# Mutating a minibinder against a DsrE/DsrF-like protein

The binder covers a patch of a DsrE/DsrF-like family protein from Glutamicibacter creatinolyticus, where a largely nonpolar helical face adjoins strands and loops bearing charged side chains. All structures and outcomes here are computed predictions; none comes from an experiment.

Target sequence: MSEQRTGQARTVVLHASDKVQDVQRAIDSARRLGEAFEGVRVRIIINGQALDAATGLRPDRLPPETTVGVCAVGLANRGIDAAQLPAGIQVVPAAPIAIAQEQFAGAAYVRL

Starting binder, 70 residues: SDEELYEGLRLHRRKLREDLRKLRRELREAERSGADSEEIRRRIRNRRSDIRWVEEFMREAERAMAAAAS

The binder's first helix lies along the target's P96 to F104 stretch, while its second reaches from target D18 and K19 across to P96 and I97. Each variant is built on, and compared with, the best design so far, initially the starting binder.

## R to A at position 43

Binder R43, in the second helix, forms a salt bridge with target D18 and hydrogen-bonds to the L112 backbone, but sits near the like-charged K19 and R25. With alanine, predicted affinity sinks below the starting design's. No reliable pose emerges; losing those polar bonds may be the cost.

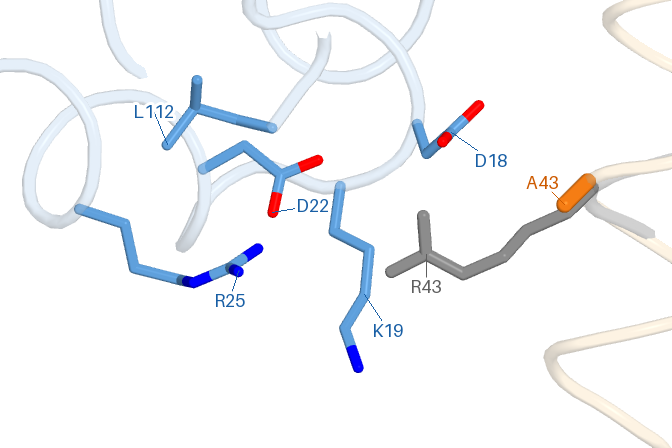
R to A at position 43, overlaid on the earlier pose near target D18, K19, R25 and L112, with the old side chain gray, the new one orange and target residues blue. Only one of the repeated predictions is pictured each time, with dashes for its possible hydrogen bonds; the text goes by what most predictions agree on, which may be fewer bonds.

## E to D at position 7

Binder E7, in the first helix, rests against target F104. The variant's modelled grip is far looser, and its placement is uncertain. Aspartate brings the charge closer to the backbone, probably leaving less nonpolar surface for the ring.

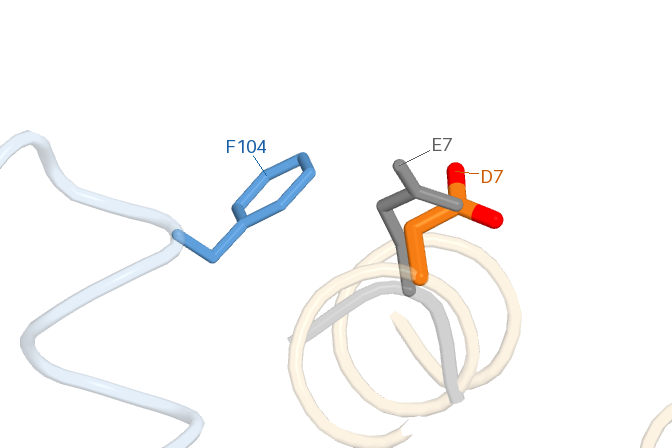
E to D at position 7, beside target F104.

## R to S at position 43, R to K at 47, D to L at 50

Binder R43 and R47 pair with target D18, and binder D50 with target R111. Swap in all three mutations and the binder is predicted to be much weaker. Disrupted charge pairing is plausible, but no mutation can be singled out.

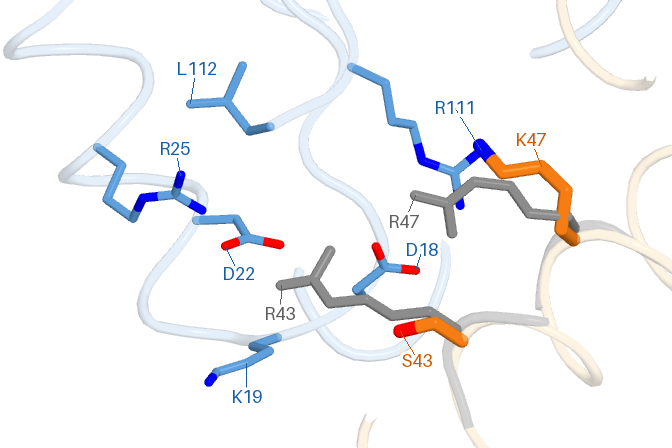
R to S at position 43 and R to K at 47, overlaid on the earlier pose near target D18 and R111.

## L to M at position 5

Binder L5, in the first helix, touches target I97. The computed verdict on methionine is greatly reduced binding, without a dependable pose. A flexible, unbranched chain may fit against isoleucine less snugly than leucine does.

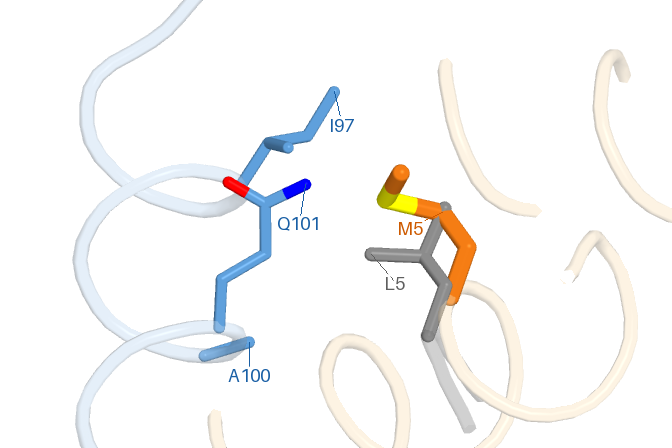
L to M at position 5, near target I97, A100 and Q101.

## L to E at position 11

Binder L11, in the first helix, only grazes target Q103 and F104. For glutamate, the prediction is far worse binding. The binder cannot be placed reliably, and so light a contact hardly explains the drop, though charge may be unwelcome beside F104.

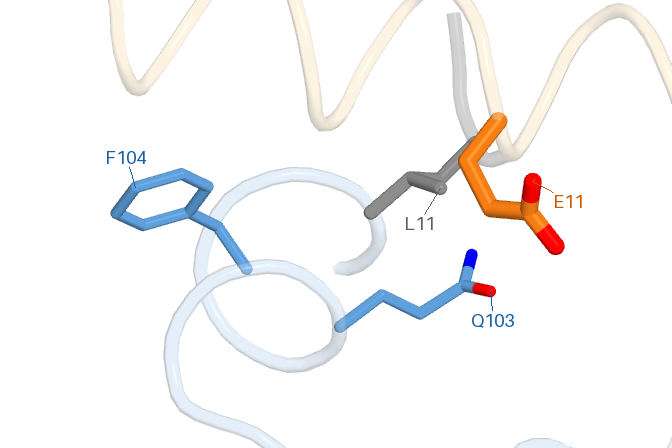
L to E at position 11, near target Q103 and F104.

## R to K at position 43

Lysine keeps the charge with which binder R43 engages target D18. Predicted affinity falls far below the starting design's, and the pose is unresolved. In this setting, arginine's reach and branched hydrogen-bonding tip may matter more than charge alone.

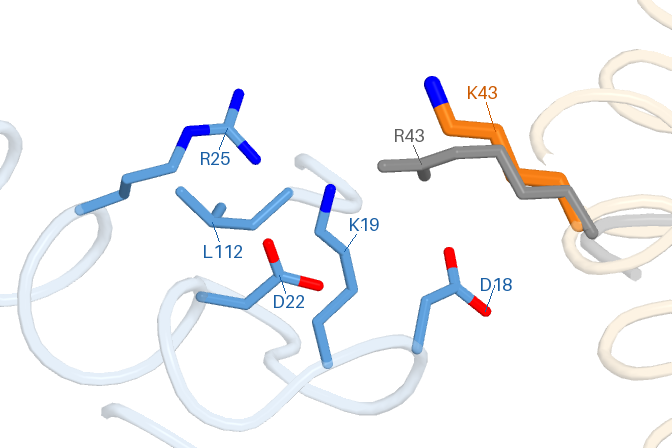
R to K at position 43, overlaid on the earlier pose near target D18, K19 and L112.

## L to N at position 5

Asparagine replaces the binder leucine that meets target I97. The expected grip is much looser, with no trustworthy pose. A polar amide is a poor partner for isoleucine; taken with methionine, this suggests that both shape and nonpolar character count.

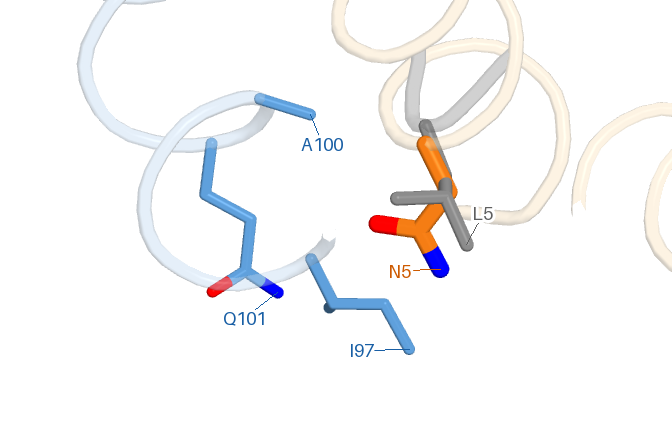
L to N at position 5, overlaid on the earlier pose near target I97, A100 and Q101.

## E to D at position 4, L to R at 11, R to K at 43

Binder E4 leans on target F104, L11 brushes target Q103 and F104, and R43 pairs with target D18. Make these swaps and the modelled binder ends up far weaker. Lysine at 43 was damaging alone, so the other mutations cannot be judged here.

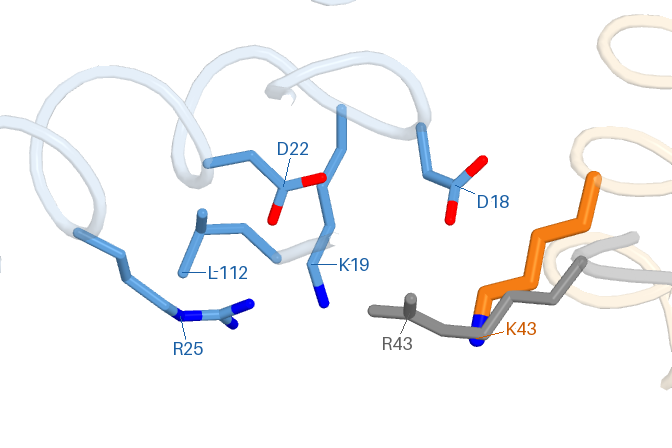
R to K at position 43, near target D18, K19 and L112.

## H to F at position 12, R to A at 43, D to E at 50

Binder H12, in the first helix, sits against target P96, I99 and Y109 and makes a backbone hydrogen bond with Q103. Binder R43 and D50 pair with target D18 and R111, respectively. The predicted verdict is improved binding, and all three mutations carry forward.

Binder F12 keeps the packing without the hydrogen bond, and A43 only skims target D18. Binder E50 holds target R111 and adds a hydrogen bond to S17. Phenylalanine plausibly suits its nonpolar surroundings, and glutamate reaches farther than aspartate, but neither can take individual credit. Alanine at 43 hurt alone, so its neighbors in the design evidently matter.

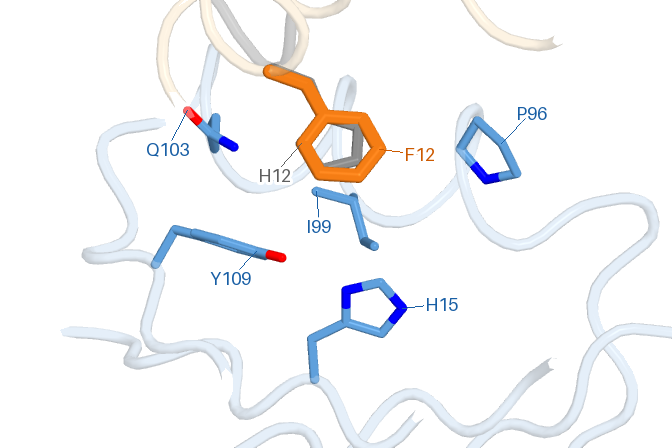
H to F at position 12, among target H15, P96, I99, Q103 and Y109.

## K to R at position 15

Binder K15, in the first helix, lies against target Y109. The computed call on arginine is far worse binding. No clear pose results, but the bulkier tip may be hard to accommodate.

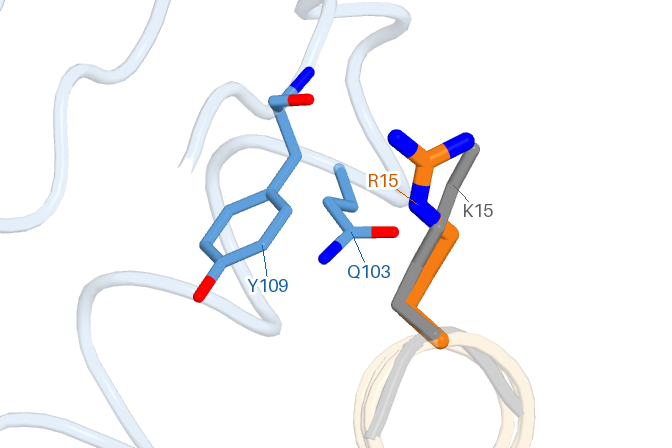
K to R at position 15, overlaid on the earlier pose near target Q103 and Y109.

## E to Q at position 39, E to R at 50, F to I at 57

Along the binder's second helix, E39 pairs with target K19, E50 bonds to target S17 and R111, and F57 covers target A94, P96 and I97. Predicted affinity drops far below that of the best design so far. Any of the changes could contribute: one removes a charge, one risks repelling target R111, and one removes a ring.

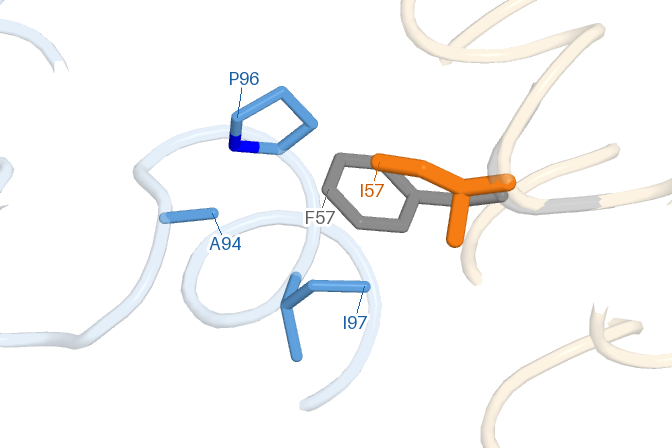
F to I at position 57, near target A94, P96 and I97.

## E to L at position 4, G to K at 8, F to V at 57

Binder E4 touches target F104, G8 lies close to target A100 and F104, and F57 covers target A94, P96 and I97. The modelled grip is far looser, and the pose uncertain. Lysine might crowd the space over glycine and valine might leave a gap, but these effects cannot be separated.

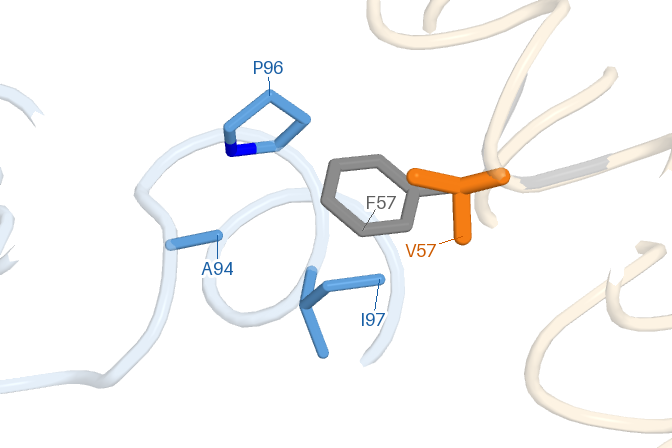
F to V at position 57, near target A94, P96 and I97.

## F to Y at position 12

Binder F12 nestles among target P96, I99 and Y109. Swap in tyrosine and the binder is expected to be much weaker. The ring keeps those partners, but binder E50 loses its hydrogen bond to target S17. The added hydroxyl may fit poorly and shift the interface.

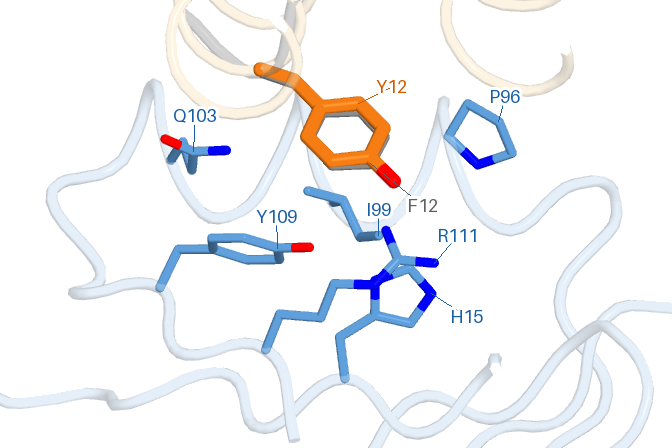
F to Y at position 12, among target P96, I99, Y109 and R111.

## L to R at position 11

Binder L11 now rests on target Q103. The modelled verdict on arginine is sharply reduced binding, with no settled pose. Both charges have fared badly here, suggesting a preference for a nonpolar side chain.

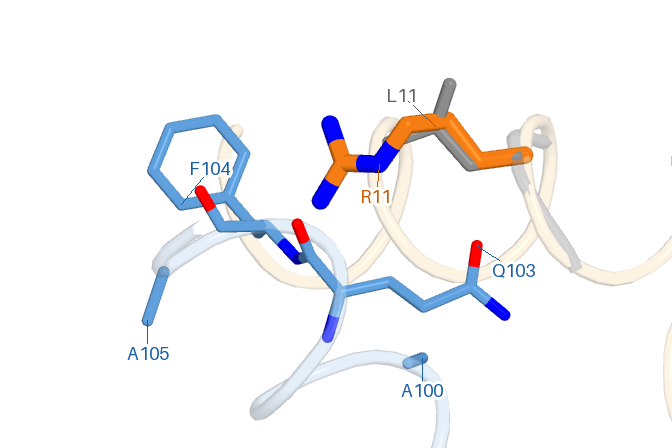
L to R at position 11, overlaid on the earlier pose near target Q103 and F104.

## E to V at position 7

Valine replaces the binder glutamate lying against target F104. The prediction is better binding, and the mutation carries forward. Binder V7 touches the same ring, now with an entirely nonpolar side chain. Since the similarly short aspartate fared badly, chemistry probably matters more than length.

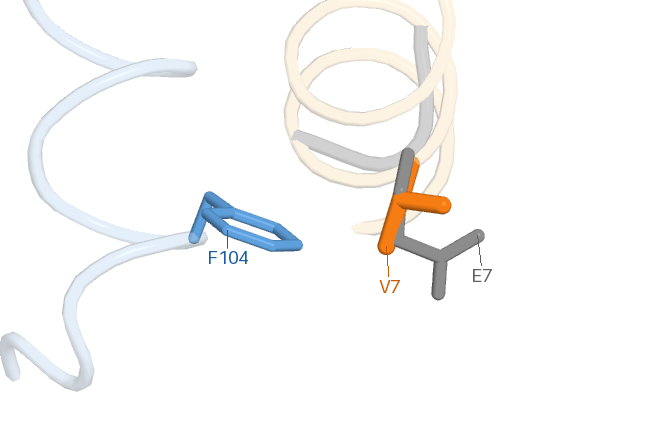
E to V at position 7, beside target F104.

## A to K at position 43

Binder A43 makes only faint contact with target D18. With lysine, predicted affinity stays about level with the best design so far, so alanine remains. Binder K43 lies against target D18 without forming a salt bridge. This position seems less sensitive than it was in the starting design.

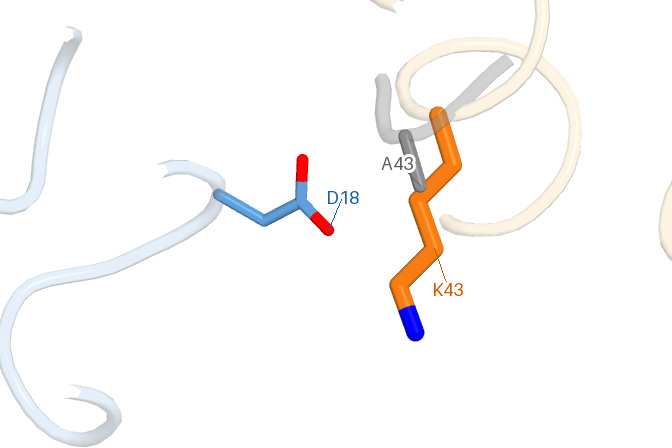
A to K at position 43, beside target D18.

## E to L at position 4

Binder E4, near the start of the first helix, also contacts target F104. With leucine, the computed grip is far looser. Binder L4 still touches the ring, so the contacts leave the loss unexplained. What helps at position 7 need not help one turn away.

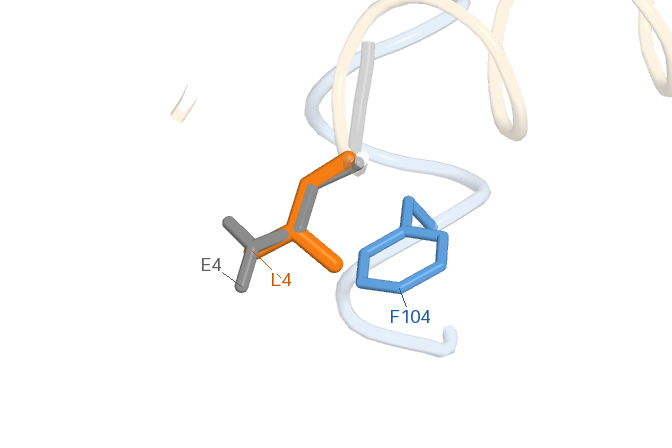
E to L at position 4, beside target F104.

## K to N at position 15

Asparagine replaces the binder lysine resting on target Y109. Make this swap and the binder is predicted to be stronger, so the mutation is kept. Binder N15 still touches target Y109 and adds a hydrogen bond to Q103, while binder F12 gains contact with target H15. A compact, neutral amide probably fits better than lysine or arginine.

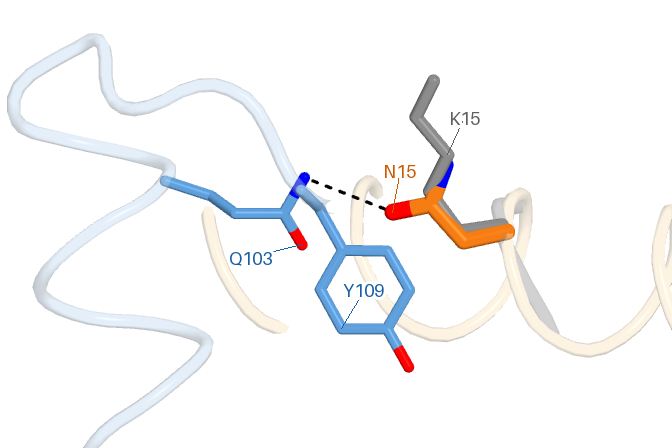
K to N at position 15, near target Q103 and Y109.

## The resulting design

The best design overall carries E to V at position 7, H to F at 12, K to N at 15, R to A at 43 and D to E at 50. It is predicted to bind far better than the start, and its interface is modelled with confidence.

Final sequence: SDEELYVGLRLFRRNLREDLRKLRRELREAERSGADSEEIRRAIRNRRSEIRWVEEFMREAERAMAAAAS

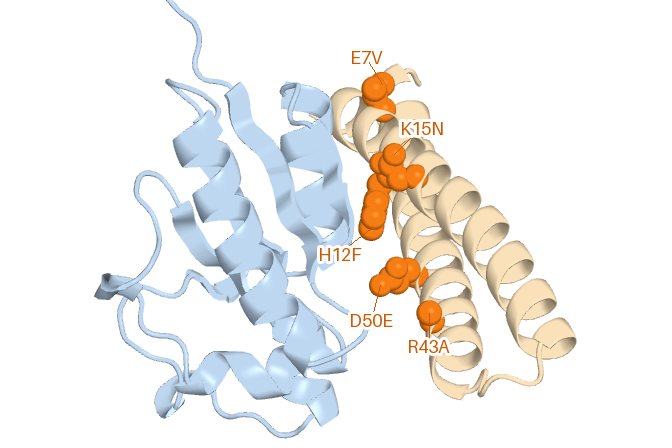
The final complex, with the target pale blue, the binder pale orange and side chains that differ from the start as orange spheres.

## What this target wants from a binder

The predictions favor nonpolar cover for the target's helical face: binder L5 on I97, V7 on F104, L9 on A100, L11 on Q103, and F12 among H15, P96, I99 and Y109. Binder W53 and F57 add rings around target A94 and P96, although L9 and W53 were never varied and F57 changed only in combinations.

Elsewhere, the favored design matches polar partners: binder N15 with target Q103, E39 with K19, N46 with S17 and D18, R47 with D18, and E50 with S17 and R111. Of these, only N15 is supported by a single mutation. Position 43 can be alanine or lysine once F12 and E50 are present.

The predictions argue against leucine at binder position 4, methionine or asparagine at 5, aspartate at 7, either charge at 11, tyrosine at 12 and arginine at 15. Even conservative substitutions can be costly on this surface.